# Nanobody variants against a Rotaria glycoside hydrolase family 31 protein

Target, a glycoside hydrolase family 31 TIM barrel domain-containing protein from unclassified Rotaria (possibly a single domain of it): MFNDYISHNIQFGIINIDSTWATNFNTFIFDPIKFPTIRNMLDGFRKKNIHIVLWMTSMINIDSPNYQYAQDHGYLFNKTIKWWHGPGRLLNYFNVEAVNWWHSQIERLIDDVGPIHAFKV

Starting binder, a nanobody (VHH) of 121 residues: QVQLVESGGGLVQAGGSLRLSCAASGYTLSTANVGWFRQAPGKEREGVAAMNWNDSIILYADSVKGRFTISRDKGKNTVYLQMDSLKPEDTATYYCAADSSRNKFSVFDHWGQGTQVTVSS

The two are predicted to dock like this:
Amino acid sequence: MFNDYISHNIQFGIINIDSTWATNFNTFIFDPIKFPTIRNMLDGFRKKNIHIVLWMTSMINIDSPNYQYAQDHGYLFNKTIKWWHGPGRLLNYFNVEAVNWWHSQIERLIDDVGPIHAFKV
Amino acid sequence: QVQLVESGGGLVQAGGSLRLSCAASGYTLSTANVGWFRQAPGKEREGVAAMNWNDSIILYADSVKGRFTISRDKGKNTVYLQMDSLKPEDTATYYCAADSSRNKFSVFDHWGQGTQVTVSS
Repeated sequence: MFNDYISHNIQFGIINIDSTWATNFNTFIFDPIKFPTIRNMLDGFRKKNIHIVLWMTSMINIDSPNYQYAQDHGYLFNKTIKWWHGPGRLLNYFNVEAVNWWHSQIERLIDDVGPIHAFKV
Repeated sequence: QVQLVESGGGLVQAGGSLRLSCAASGYTLSTANVGWFRQAPGKEREGVAAMNWNDSIILYADSVKGRFTISRDKGKNTVYLQMDSLKPEDTATYYCAADSSRNKFSVFDHWGQGTQVTVSS
């Protein structure tokens, strides 16, 4: 299971964790079924000086449990986009409250699983 | 002091059913993130099923999907795992886990002692 999330793109002590790590796009919540010991796993990599990179978009899928909250608060652009993982809406990055909300989700993720080196698309 | 206690494990023939229960003392399960995990001797712990605090996220391992059902009884402060069509590979110690953080679902703070499930061929 978790070997499927390890990238062959290991360069200079970097591990990439693939697109389906979260419970949905984008909850910022590691799926506890796929990663039952995620904090221990990531701490193990950090002890070996391996930097952790997570795949992420700036989108909330319509079927994500945080979609309605974001939509109701005006945090999303009104255009639904069909992409590789289904229909979603992009974060309205012109709305300061939306950007702050997005950053708070990242802070929660870091509190939950420890430091993340970077996010990639 | 928080205690989670699993019950309902035992010996069962392949194709049979069991229902596991998780009761809490000192803790409210009805609005907690809850999960069922299992570990067979010599294997890593794996996620089986999980349900977040407001039931908006319900997850199953691929190996149990369609056979197992997680549920909760808010009136009894109890979480269940209904296990149908049991297979020998389901043999493990099953653990209940819970966490009250509404923005965390990846790491569980409270764990039970486990109940043994043995499925004979």

The site centred on a target loop running from I29 to P36, which offered the nonpolar surfaces of I29, F30, P32, I33 and P36. Beside it lay a target helix carrying the charged residues R108 and D112. The starting binder met the loop with framework residue F37, CDR2 residues A50 and L59, and CDR3 residues F105, S106 and F108. Its N103, K104 and S106 reached the helix.

Residues are numbered sequentially along each chain, without an antibody numbering scheme. All structures and effects on binding were computed, and none was measured. Each variant was made by changing the template, meaning the best binder up to that point, and was compared with it.

Variant 1. In this model, L59S+V107T appeared to leave the binder worse at binding the target. Binder L59 had rested against target T23, P32 and I33, while V107 in CDR3 had only grazed target I38, R39 and D112. The variant could not be placed reliably, so its contacts were unknown. Serine probably gave up useful nonpolar contact at position 59, but the two changes were not separated. The starting binder remained the template.

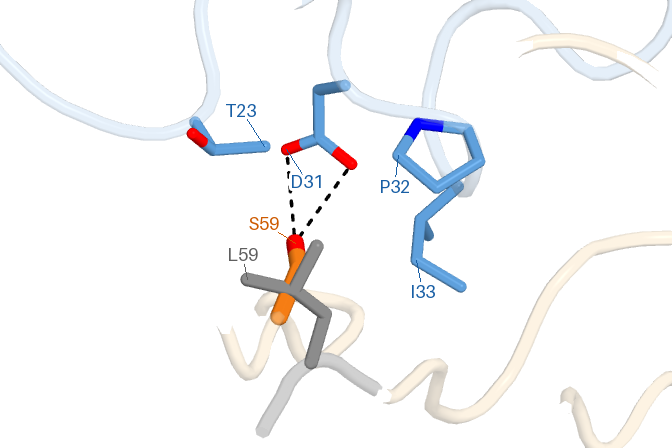
L59S is shown with target T23, D31, P32 and I33, with the old side chain in gray, the new one in orange and the target residues in blue. In every panel, a dashed line is a polar contact in that particular model; a bond that most other predictions lack is treated as absent in the text.

Variant 2. Following K104R+F105H+S106I, all in CDR3, the binder was predicted to bind more tightly. Where K104 had simply touched target D112, R104 formed a salt bridge with it and lay against target I29 and the like-charged R108. F105 had covered target I29 and P32. H105 sat among target I29, F30, D112 and V113, and hydrogen-bonded to D112 and the backbone of F28 and F30, which a phenyl ring cannot do. I106 exchanged the serine's hydrogen bonds to target F30 and D112 for nonpolar contact with P32. The pose also shifted: binder V107 met target T37, and F108 gained contact and a backbone hydrogen bond with target P36, while binder I57 and N103 no longer lay against target P65 and R108, respectively. No single change could be credited, and all three entered the template.

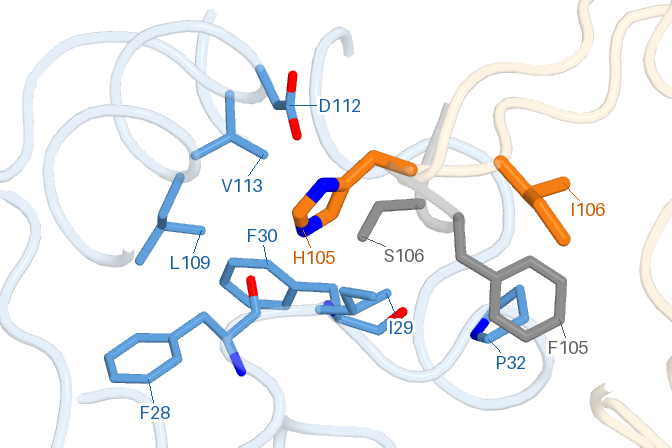
F105H and S106I are shown with target F28, I29, F30, P32, L109, D112 and V113.

Variant 3. The I106V variant was expected to bind the target worse. Valine still touched target P32, as isoleucine had, but binder R104 lost its salt bridge to target D112 and binder V107 lost contact with target T37. Shortening the side chain by one carbon may have altered how the neighbouring CDR3 residues sat. The template kept I106.

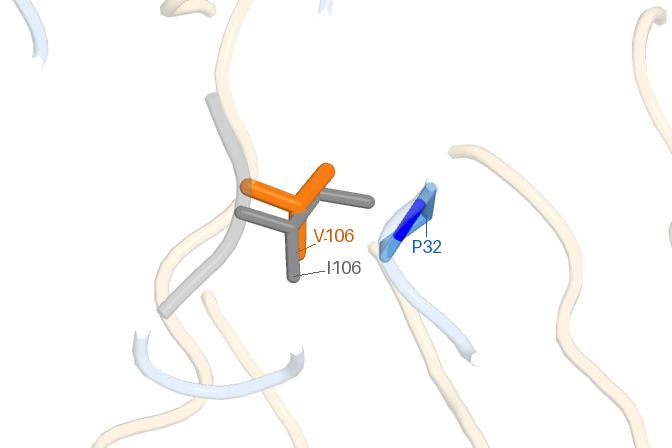
I106V is shown beside target P32.

Variant 4. For F108R, predicted binding was sharply down. Binder F108 had lain against target P32 and P36, with a hydrogen bond between its backbone and that of P36. No dependable pose emerged for the variant. Aromatic rings stack well on proline rings, and a flexible, charged arginine was probably a poor substitute on this nonpolar patch. The change was dropped.

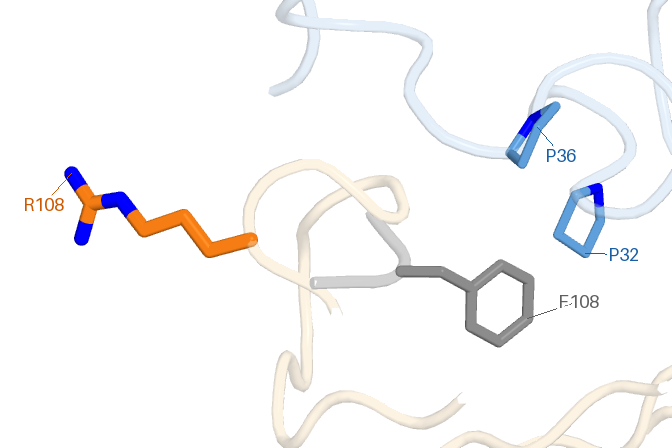
F108R is shown with target P32 and P36, with the variant laid onto the template's pose.

Variant 5. In the model, I106L+V107D appeared to weaken binding. In the template, I106 had touched target P32 and V107 had touched target T37, but the variant's position on the target was uncertain. Leucine's different branching might have fitted the proline less well, or aspartate might have been costly to strip of water beside the loop. Neither change was tested alone, and neither was kept.

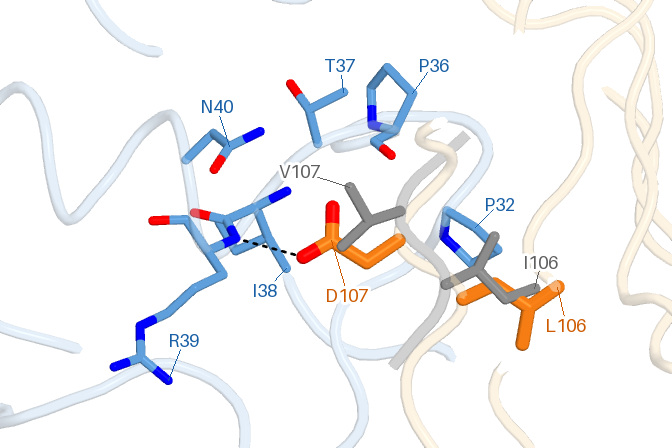
I106L and V107D are shown with target P32 and the stretch from P36 to N40.

Variant 6. Following I106A, the binder was predicted to bind much less tightly. Isoleucine had supplied contact with target P32, and with alanine there was no trustworthy complex to examine. Together with the milder loss for valine, this suggested that binder position 106 needed enough nonpolar bulk to seat CDR3 against the loop. I106 stayed.

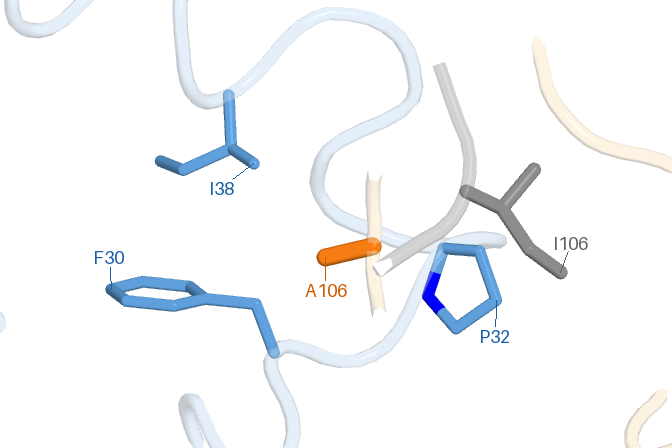
I106A is shown with target F30, P32 and I38.

Variant 7. The A50Y variant was computed to bind far worse. Binder A50, in CDR2, had only brushed target P32 and I33, and the tyrosine variant had no well-defined pose. Light contact need not mean spare room, and a large ring here may have crowded either the target loop or the binder's own side chains. The template was unchanged.

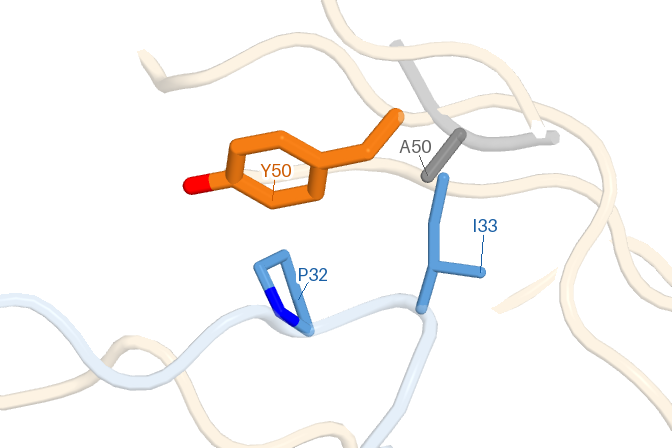
A50Y is shown beside target P32 and I33.

Variant 8. The call for L59V+R104P+F108Q was a large fall in predicted binding. L59 had contacted target T23 and P32, R104 had lain against target I29 and R108 while pairing with D112, and F108 had covered target P32 and P36. The new contacts could not be established. The changes shortened a nonpolar side chain, replaced a positive residue with backbone-restricting proline and removed an aromatic ring. Any of these could have contributed, and none was carried forward.

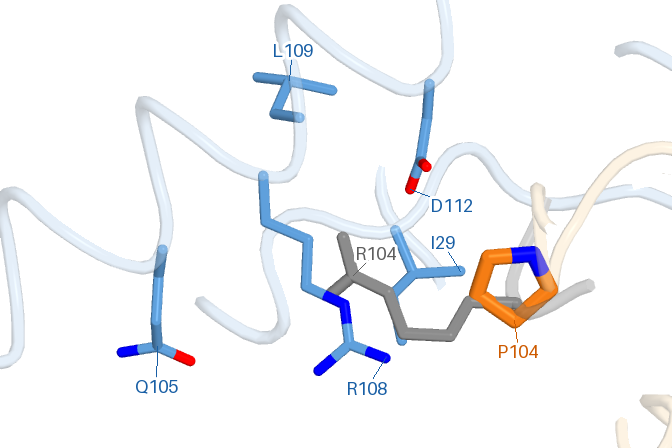
R104P is shown with target I29, Q105, R108, L109 and D112.

Variant 9. In this model, V107H appeared to leave the binder better at binding the target. Valine had contacted target T37. Histidine kept that contact and also reached N40, in the target helix just after the loop, forming a hydrogen bond with it. A longer side chain with polar ring nitrogens plausibly suited this more polar edge of the site. H107 joined the template.

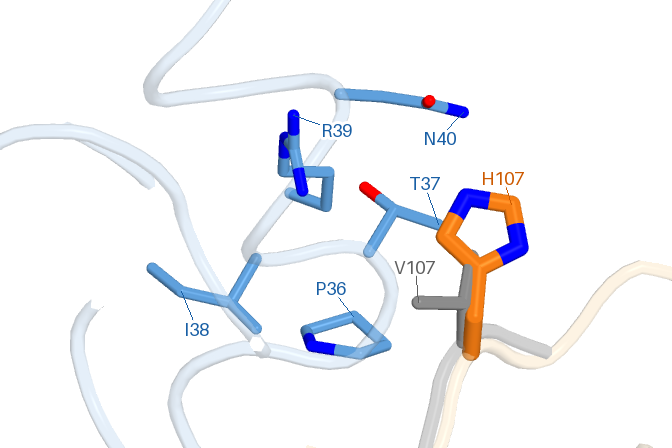
V107H is shown with target P36, T37, I38, R39 and N40.

Variant 10. Following A50F+H107L, the binder was expected to hold the target far less tightly. A50 had touched target I33, and H107 had touched target T37 and hydrogen-bonded to N40. The model gave no reliable arrangement for the variant. Leucine's side chain could not make that hydrogen bond, and phenylalanine brought much the same bulk to position 50 as tyrosine had, so either change could have been responsible. Both were discarded.

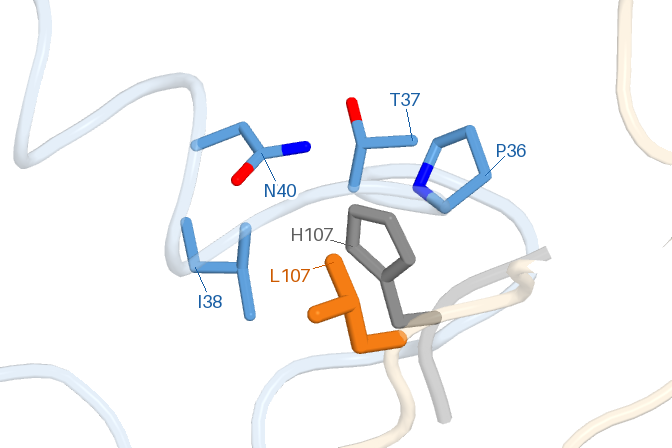
H107L is shown with target P36, T37, I38 and N40.

Variant 11. The R104D variant was predicted to bind much worse. In this template, binder R104 lay against target I29 and the like-charged R108, without the salt bridge to D112 seen earlier. Aspartate kept the I29 contact and formed a salt bridge with target R108. Binder H105 also gained contact with target L109 and a hydrogen bond to the backbone of target F28. These apparently favorable contacts did not explain the loss. One possibility was that a negative charge was poorly tolerated near a target helix that also carried D111 and D112. R104 was retained.

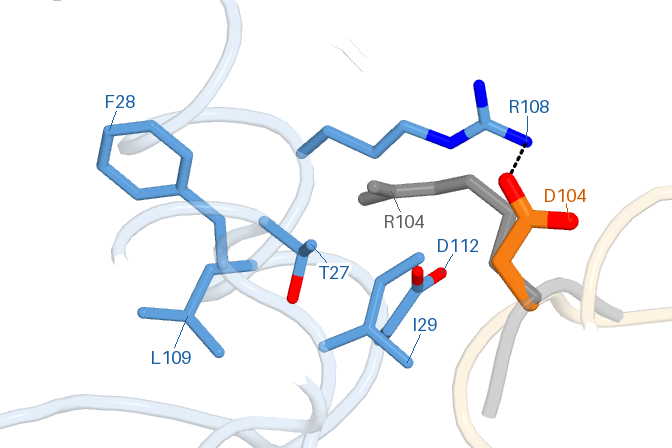
R104D is shown with target T27, F28, I29, R108, L109 and D112.

Variant 12. For A50M+L59I+I106T, computed binding was far down. In the template, A50 had met target I33, L59 had met target T23 and P32, and I106 had also met P32. The variant's placement was unresolved. Added bulk at 50, altered branching at 59 and a smaller, more polar residue at 106 could each have disturbed the fit around the same stretch of loop. The template stayed as it was.

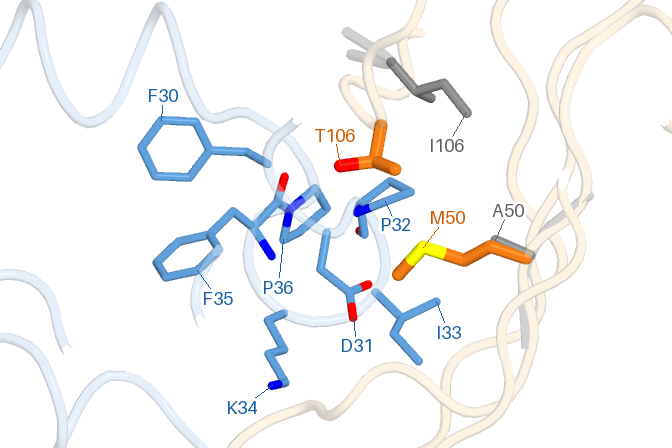
A50M and I106T are shown with target residues F30 to P36, with the variant laid onto the template's pose.

Variant 13. In the model, F108L appeared to make the nanobody a much poorer binder. Leucine preserved the backbone hydrogen bond to target P36 but lost the close contact that phenylalanine had made with both P32 and P36. Nonpolar character alone thus seemed insufficient, and the broad, flat ring was probably needed to span the prolines. F108 remained in the template.

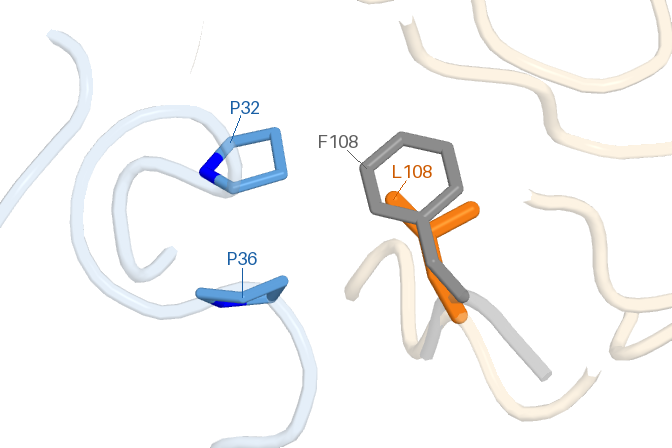
F108L is shown with target P32 and P36.

Variant 14. Following A50G+S100P, the binder was predicted to bind more tightly. A50 had rested against target I33, whereas glycine only skimmed it. Binder position 100, in CDR3, made no lasting target contact as either serine or proline, so the contacts did not account for the gain. Glycine may have eased the fit near I33, or proline may have stiffened CDR3 in a suitable shape. Their effects were not separated, and both entered the template.

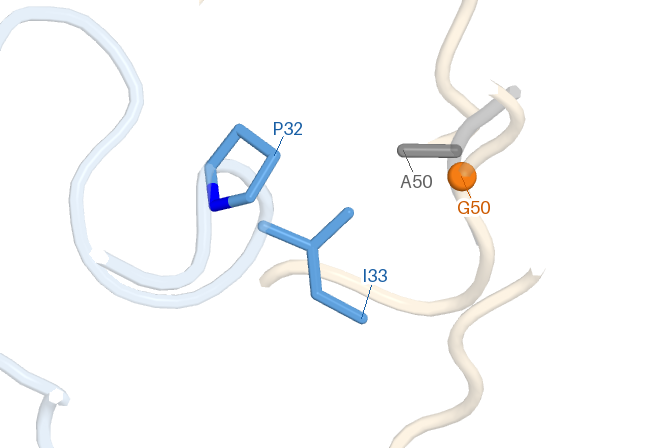
A50G is shown beside target P32 and I33.

Variant 15. The L59N variant was modelled as binding worse. Leucine had contacted target T23, P32 and I33, while asparagine kept only I33. Since the two side chains are similar in size, the loss pointed to a preference for a nonpolar surface here, in line with the earlier variant containing L59S. The change was not kept.

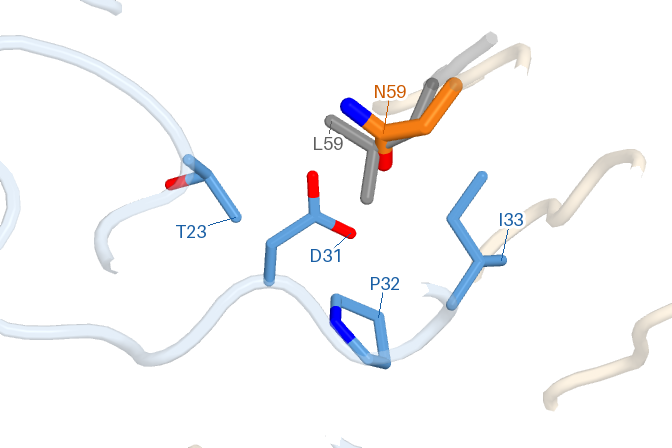
L59N is shown with target T23, D31, P32 and I33.

The best design overall was variant 14, which carried A50G+S100P+K104R+F105H+S106I+V107H. It was predicted to bind far better than the starting nanobody, and its interface was modelled with confidence.

Final binder: QVQLVESGGGLVQAGGSLRLSCAASGYTLSTANVGWFRQAPGKEREGVAGMNWNDSIILYADSVKGRFTISRDKGKNTVYLQMDSLKPEDTATYYCAADPSRNRHIHFDHWGQGTQVTVSS

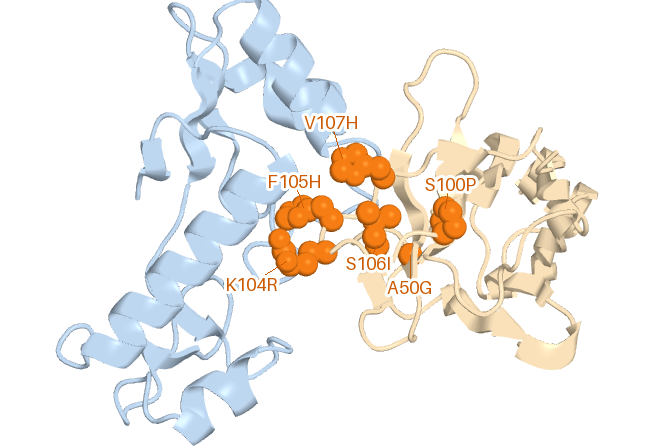
The whole final complex is shown with the target in pale blue, the binder in pale orange and the side chains that differ from the start as orange spheres.

Against this target, the predictions favored a binder that covered the loop residues P32, I33 and P36 with well-fitted nonpolar side chains. Single changes supported an aromatic ring at binder position 108, isoleucine over smaller residues at 106, and leucine over asparagine at 59. In the final model, binder framework residues F37 and W111 added to the cover on target P36, while binder E44 and E46 reached target N3 and M1, respectively.

Around that core, the predictions favored polar CDR3 residues. Histidine at 107 was the only gain traced to a single change, although its hydrogen-bond partner moved from target N40 to the backbone of R39 in the final model. Binder H105 linked the target's F30 backbone to D112, and binder R104 formed a salt bridge with D112, but these two arrived together with I106 and their individual benefit was unknown. Glycine at 50 and proline at 100 were likewise supported only as a pair.

The changes to avoid, by these predictions, were removing the ring at binder position 108, shrinking 106, making 59 polar, placing a bulky residue at 50, and putting aspartate at 104, even though it could pair with target R108.